User: How does a small protein grip a surface where charged side chains, many of them arginines, lie among hydrophobic patches? The target is RNA 2',3'-cyclic phosphodiesterase from a Planctomycetota bacterium, and the partner is a 93-residue minibinder.

Target: MRVFLALRLPEAVAKDLAARAHAALGAHLDELRLVPAANLHVTLHFLGVTGAEVLAGLPAEIERELAGHVPLDLAVRGTGGFPDGRAKRVLWAGVGGEPDALARLGELAAACRRAVAASGHALPEREEPFVPHVTIARSRAGLPAPRAWRELALDLRWRAERVELLESQQVEGRTRYPSLSAHALG

Starting binder: MKFYFEGEEELYSLFKDMVGRVSGYSDEELELLYRIALNMFVHDNGGKFSSSDVEDFLSYVYFLYFVDGEDLDNYDSEDISYYLNLEVEFVDD

Structure prediction before any mutation:
Amino acid sequence: MRVFLALRLPEAVAKDLAARAHAALGAHLDELRLVPAANLHVTLHFLGVTGAEVLAGLPAEIERELAGHVPLDLAVRGTGGFPDGRAKRVLWAGVGGEPDALARLGELAAACRRAVAASGHALPEREEPFVPHVTIARSRAGLPAPRAWRELALDLRWRAERVELLESQQVEGRTRYPSLSAHALG
Amino acid sequence: MKFYFEGEEELYSLFKDMVGRVSGYSDEELELLYRIALNMFVHDNGGKFSSSDVEDFLSYVYFLYFVDGEDLDNYDSEDISYYLNLEVEFVDD
């Protein structure tokens, strides 16, 4: 079972973001696969394939590590892509907010990582900076980020009120993220 | 698996330590994922690879599998064929 910890975008914000992405990227749909509104999220920690023993204990570890964390006022703000350089295989929207909210978001991601380690699930030895984002589109061949995407002004605000443990499923060629557990902030 | 440059077996070992540690893939699946990721990276990085690119490649792999959540189930047979047939060159430092 493949799983990750995330902040899911509220339905209204996700639909607005998906519509803006479709408007900016619609001329490139032969080269891009857009993420559906229901699947838009901010990943806090990706676990990958996870065994049954870890999954059984993980919700309790998440509850313990998230104790004292409070809801976050965040915004979908800015646009980007991966990898660095001209051709992008992933286009994303950035995450903004007040400096305190962004610092607490980083601490929340670190808490998720500690919960995962405490559950006995292996962590990558490599440490990379946490850069919160919302994946919007993927490209098989890569393409230069379209100008309409690069210049898209985004400031879609929401309050993140829970962390979810999501399963990554492929159902009839479509990706789904059912929630295995949900953990309130505050 | 066939290696194409000096030091590639060590590079594959580093890839396996990263991706295989947290995945349920068979050895054959890990070899396929490695080849796809390396070809994508080399193609995206100007078509050439040398030992000076190893750290950038490992960061690229980290992003694909631990930030974006890429995996073998995301690739259809046309994707796999496309990535395995990318034109790439391996050069000595």

Reply: It has to pair charges and cover nonpolar surface in the same pose. All structures and binding effects here are computed predictions, not experimental findings.

User: Binder S59, in helix 3, hydrogen-bonds to target R126 and E128. Binder Y83, in helix 4, lies against target R140 and hydrogen-bonds to its backbone. What would you expect from S59E with Y83V?

Reply: Expect much weaker binding, with no reliable placement of the binder. Glutamate may be repelled by target E128, and valine may be too short to reach R140. Either could be responsible, and the starting design stays.

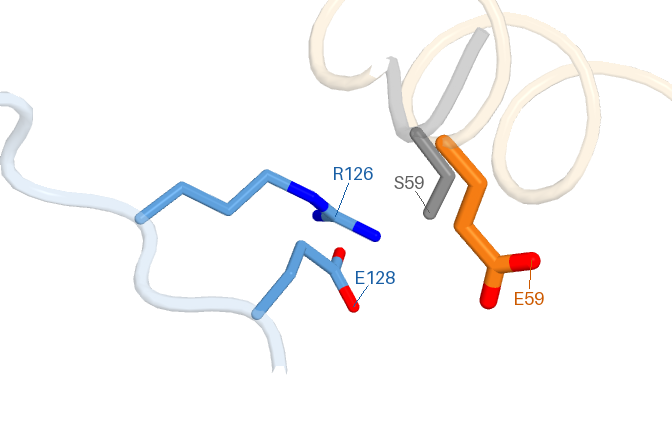
S59E near target R126 and E128, with the old side chain gray, the new one orange and target residues blue. Each close-up shows one of several predicted models, with close polar atoms joined by dashes; the text counts only contacts that most of the models share.

User: Binder F63, in helix 3, rests on target F82. Suppose F63V were present with Y83D, replacing the tyrosine beside target R140. Would the binder become poorer?

Reply: Yes, far poorer in the prediction, again without a trustworthy pose, so both are dropped. Removing two aromatic rings probably costs packing, though their shares can't be separated.

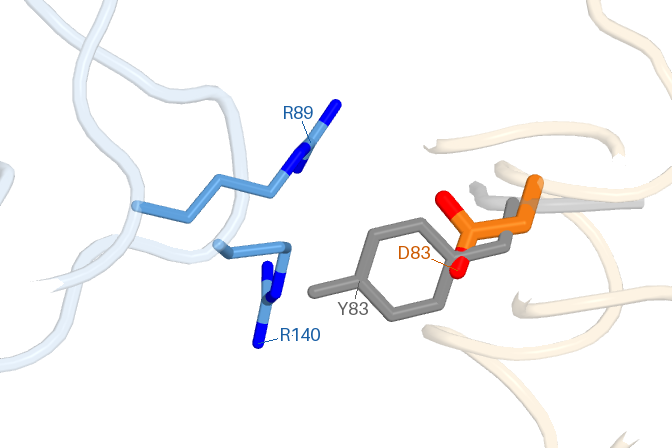
Y83D, laid onto the earlier design's pose, with target R89 and R140.

User: In helix 3, binder L58 touches target R126, and binder Y60 touches target F82 and P83. Does L58E with Y60W make a better binder?

Reply: No, a much worse one is predicted, and neither is kept. Binder E58 forms a salt bridge with R126, but W60 touches only P83, and binder M18, V22 and D44 lose packing. The new charge pair apparently can't make up for a poorer fit.

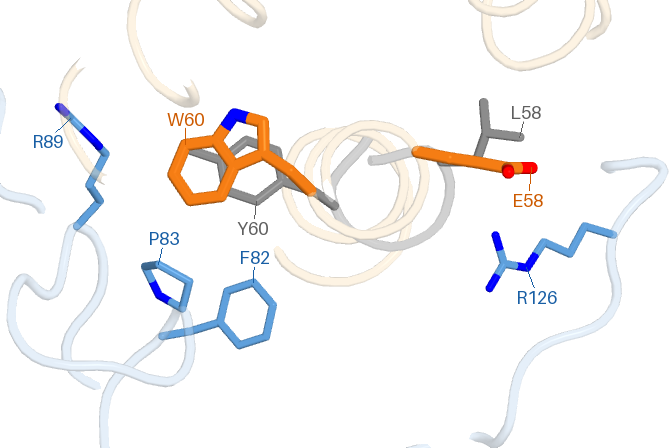
Y60W and L58E with target F82, P83, R89 and R126.

User: Binder M18, in helix 1, leans on target R126, while binder F63 meets target F82. I'm curious whether M18L with F63Q holds the target more firmly than the starting design does.

Reply: No, about as firmly, by prediction, so neither is adopted. Binder L18 only grazes target P124 and R126, and binder L58 and S59 lose contacts with R126. Binder Q63 still lies against F82, suggesting that this contact needs no ring.

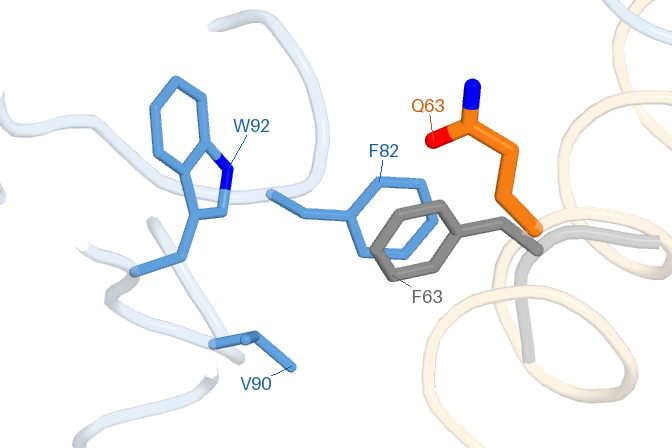
F63Q with target F82, V90 and W92.

User: Binder D68, in helix 3, hydrogen-bonds to target T135 and holds target R138 through a salt bridge and a backbone hydrogen bond. What would you expect from D68E?

Reply: Expect much stronger binding. Binder E68 keeps the salt bridge and the T135 bond, adds a hydrogen bond to target H133, and packs against target V90 and T135. One extra methylene probably lets the same charge reach further across these strands. This becomes the best design so far.

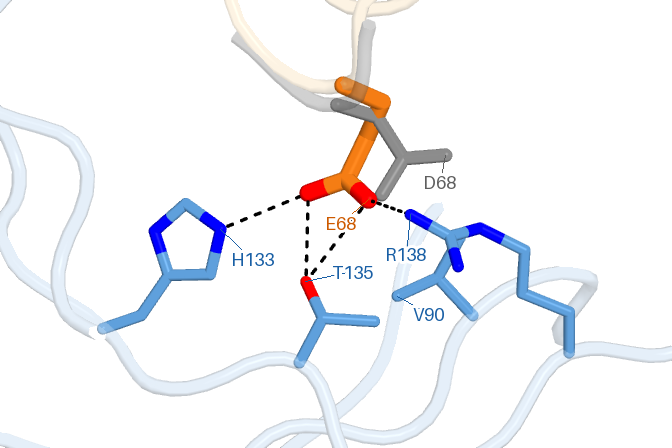
D68E with target V90, H133, T135 and R138.

User: Binder N74 sits in a loop with no lasting target contact. Suppose N74D were added. Would binding suffer?

Reply: No, it is modelled as about as good as before. The aspartate merely brushes target R2 and Q170, seemingly too loosely to matter, and isn't retained.

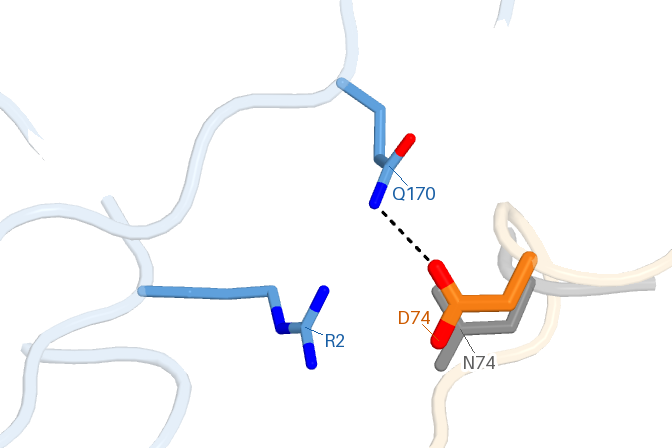
N74D with target R2 and Q170.

User: Binder H43, in helix 2, hardly reaches target R89, and binder L64, in helix 3, hardly reaches target F82. Does H43D with L64Y improve the binder?

Reply: No, predicted binding is essentially unchanged, and both are set aside. Binder D43 forms a salt bridge with R89, and Y64 lies against F82 and R89. However, binder M40 loses its packing on R89 and binder D79 its packing on target R140, so gains and losses may cancel.

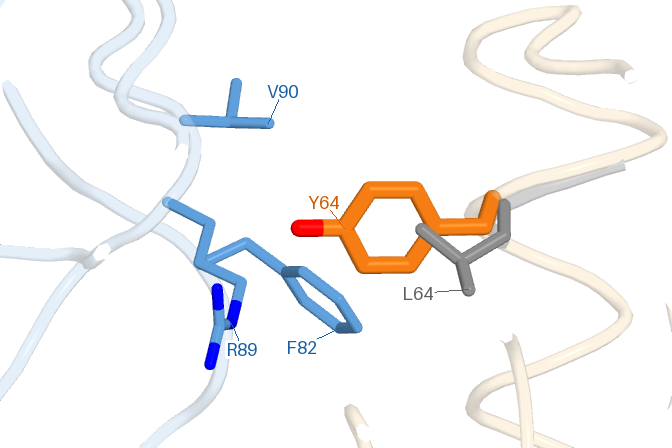
L64Y with target F82, R89 and V90.

User: In helix 3, binder S59 bonds to target R126 and E128, and binder F66 starts out against target P124. Would S59T with F66I grip more firmly than the best design so far?

Reply: Yes, more firmly, the prediction says, and both carry forward. Binder T59 keeps both hydrogen bonds and adds packing on E128, plausibly through its methyl group. Binder I66 only skims target F46 and P124, while helix 1 gains contacts with F46, P124 and E125 and gives up others. Neither mutation can take sole credit.

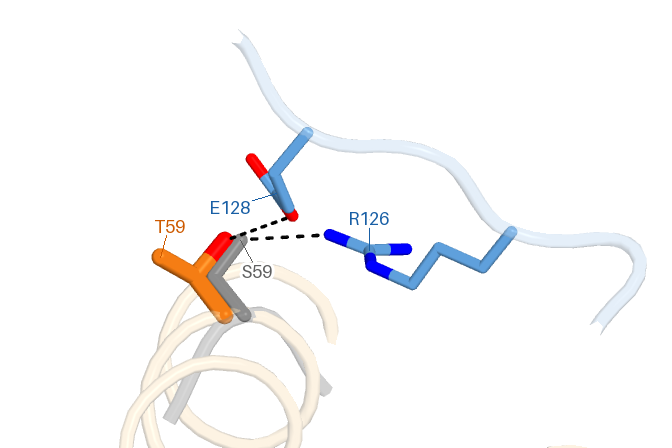
S59T with target R126 and E128.

User: Also in helix 3, binder E55 forms a salt bridge with target R126, and binder Y62 lies along target R126, E127 and E128. What would you expect from E55G with Y62K?

Reply: Expect far weaker binding, so both are discarded. Binder G55 makes no lasting contact, and K62 pairs with E128 but brings positive charge close to R126. That arginine thus loses an acidic partner and an aromatic neighbor, a likely cost. Glycine may also loosen the helix.

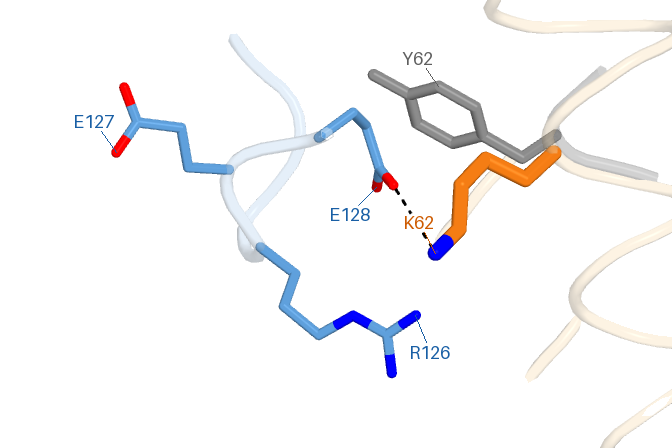
Y62K with target R126, E127 and E128.

User: In the best design so far, binder N74 has a backbone hydrogen bond with target R140. Suppose N74D were present here. Would the binder be poorer?

Reply: Yes, poorer in the model, so asparagine stays. Binder D74 only brushes target R33 and Q170, the R140 bond disappears, and binder D17 and V22 lose contacts too. Perhaps the loop shifts. The same mutation seems harmless when the asparagine has no steady contact to lose.

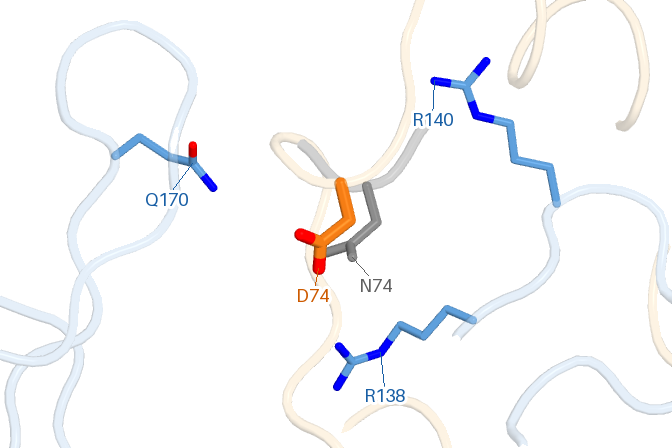
N74D with target R138, R140 and Q170.

User: Binder T59 bonds to target R126 and E128, and binder loop residue D71 forms a salt bridge with target R2. Does T59A with D71K make a better binder?

Reply: No, a much worse one is computed, and neither stays. Binder A59 has no hydroxyl and scarcely reaches either partner. Binder K71 still touches R2 and hydrogen-bonds to target S168, but the salt bridge is gone. Either loss could explain the drop.

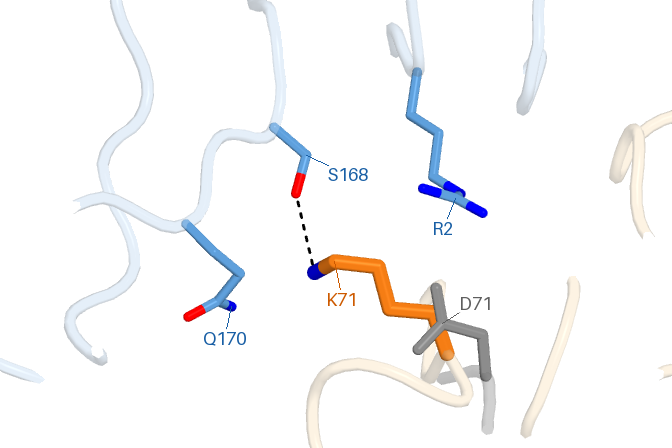
D71K with target R2, S168 and Q170.

User: Binder R21, in helix 1, rests on target L123 and P124, and binder F63 on target F82 and V90. I'm curious whether R21V with F63Q tightens the hold.

Reply: Yes, a firmer hold is predicted, making this the best design so far. Binder V21 covers target A122, L123 and P124. Binder Q63 packs against target F82 and P83 and hydrogen-bonds to the side chain and backbone of target D84. Its amide offers bonds that phenylalanine can't, which may help, although the earlier pairing with M18L shows no gain.

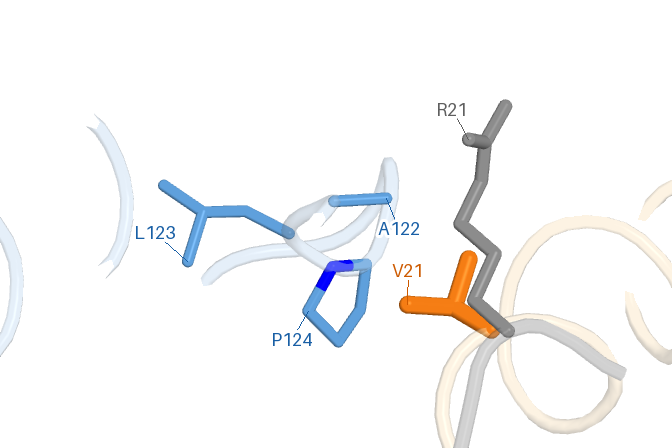
R21V with target A122, L123 and P124.

User: What would you expect from reversing just one of those with V21R, where the valine covers target A122, L123 and P124?

Reply: Expect roughly unchanged binding, so valine stays. Binder R21 covers the same three residues and hydrogen-bonds to the L123 backbone. This points to F63Q as the main source of the preceding gain.

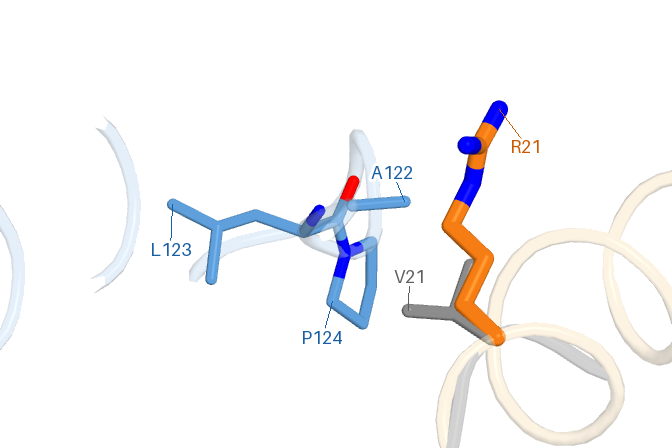
V21R with target A122, L123 and P124.

User: Binder D17, in helix 1, just grazes target P124 and E125, and binder loop residue E70 forms a salt bridge with target R138. Suppose D17E and E70Q were present. Would the binder be poorer?

Reply: Yes, far poorer by prediction, and both are left out. Binder E17 puts negative charge near E125, while neutral Q70 barely reaches target V90 and R138. Binder E68 also loses its backbone bond with R138. Repulsion and the missing salt bridge may both contribute.

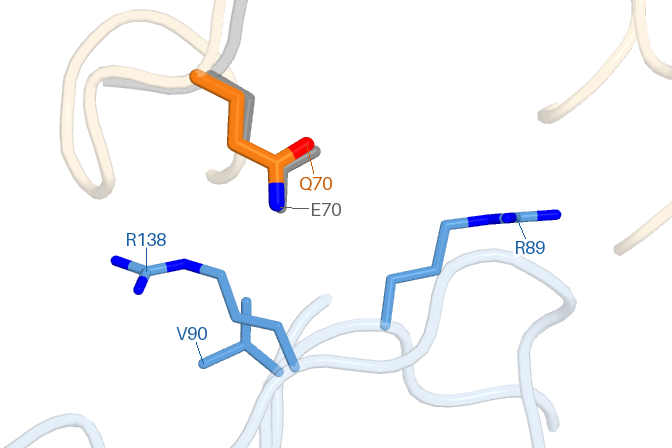
E70Q with target R89, V90 and R138.

User: Binder loop residue G69 makes a backbone hydrogen bond with target R2. Does G69A make a better binder?

Reply: No, its predicted binding is about the same, and glycine stays. Alanine keeps the bond and touches target F46, so a methyl seems to fit without adding much.

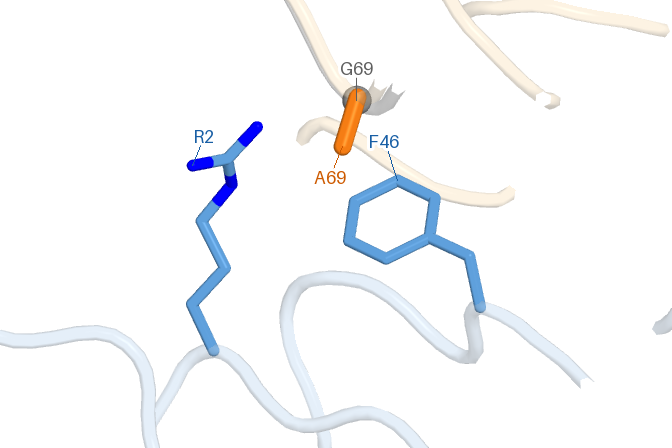
G69A with target R2 and F46.

User: Which design comes out best overall?

Reply: The one carrying R21V, S59T, F63Q, F66I and D68E. It is predicted to bind far better than the start, with a confidently modelled interface.

Final binder: MKFYFEGEEELYSLFKDMVGVVSGYSDEELELLYRIALNMFVHDNGGKFSSSDVEDFLTYVYQLYIVEGEDLDNYDSEDISYYLNLEVEFVDD

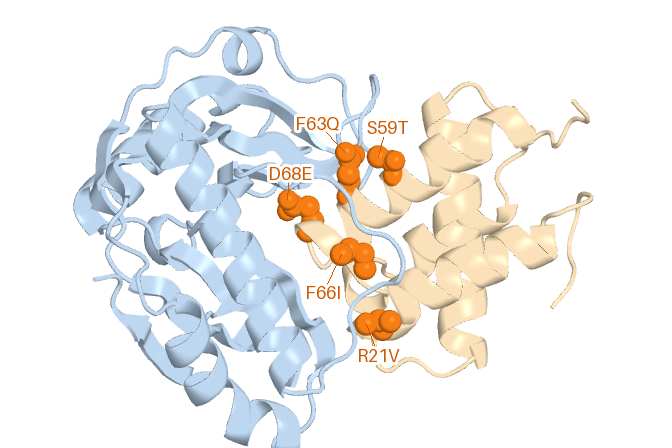
The final complex, with the target pale blue, the binder pale orange and side chains that differ from the start as orange spheres.

User: What does this target want from a binder?

Reply: The predictions favor an interface built around helix 3. The clearest preference is glutamate at binder position 68, long enough to reach target H133 while holding T135 and R138. Glutamine at binder 63 suits target F82 through D84, and a small hydroxyl side chain at binder 59 links target R126 and E128.

Around these, the favored design pairs acids with arginines: binder D44 with target R89, E55 with R126, E70 with R138, D71 with R2, and D76 and D79 with R140. Binder M18, L58 and Y62 pack around target R126, and binder Y60 against target P83. Binder 21 accepts valine or arginine, and 69 glycine or alanine.

The predictions disfavor aspartate at binder 74 in the improved interface. On evidence from paired mutations only, they also argue against removing those acids, shrinking binder Y83, or placing like charges beside target E125, R126 or E128. An added salt bridge is no guarantee of better predicted binding, especially when packing is lost with it.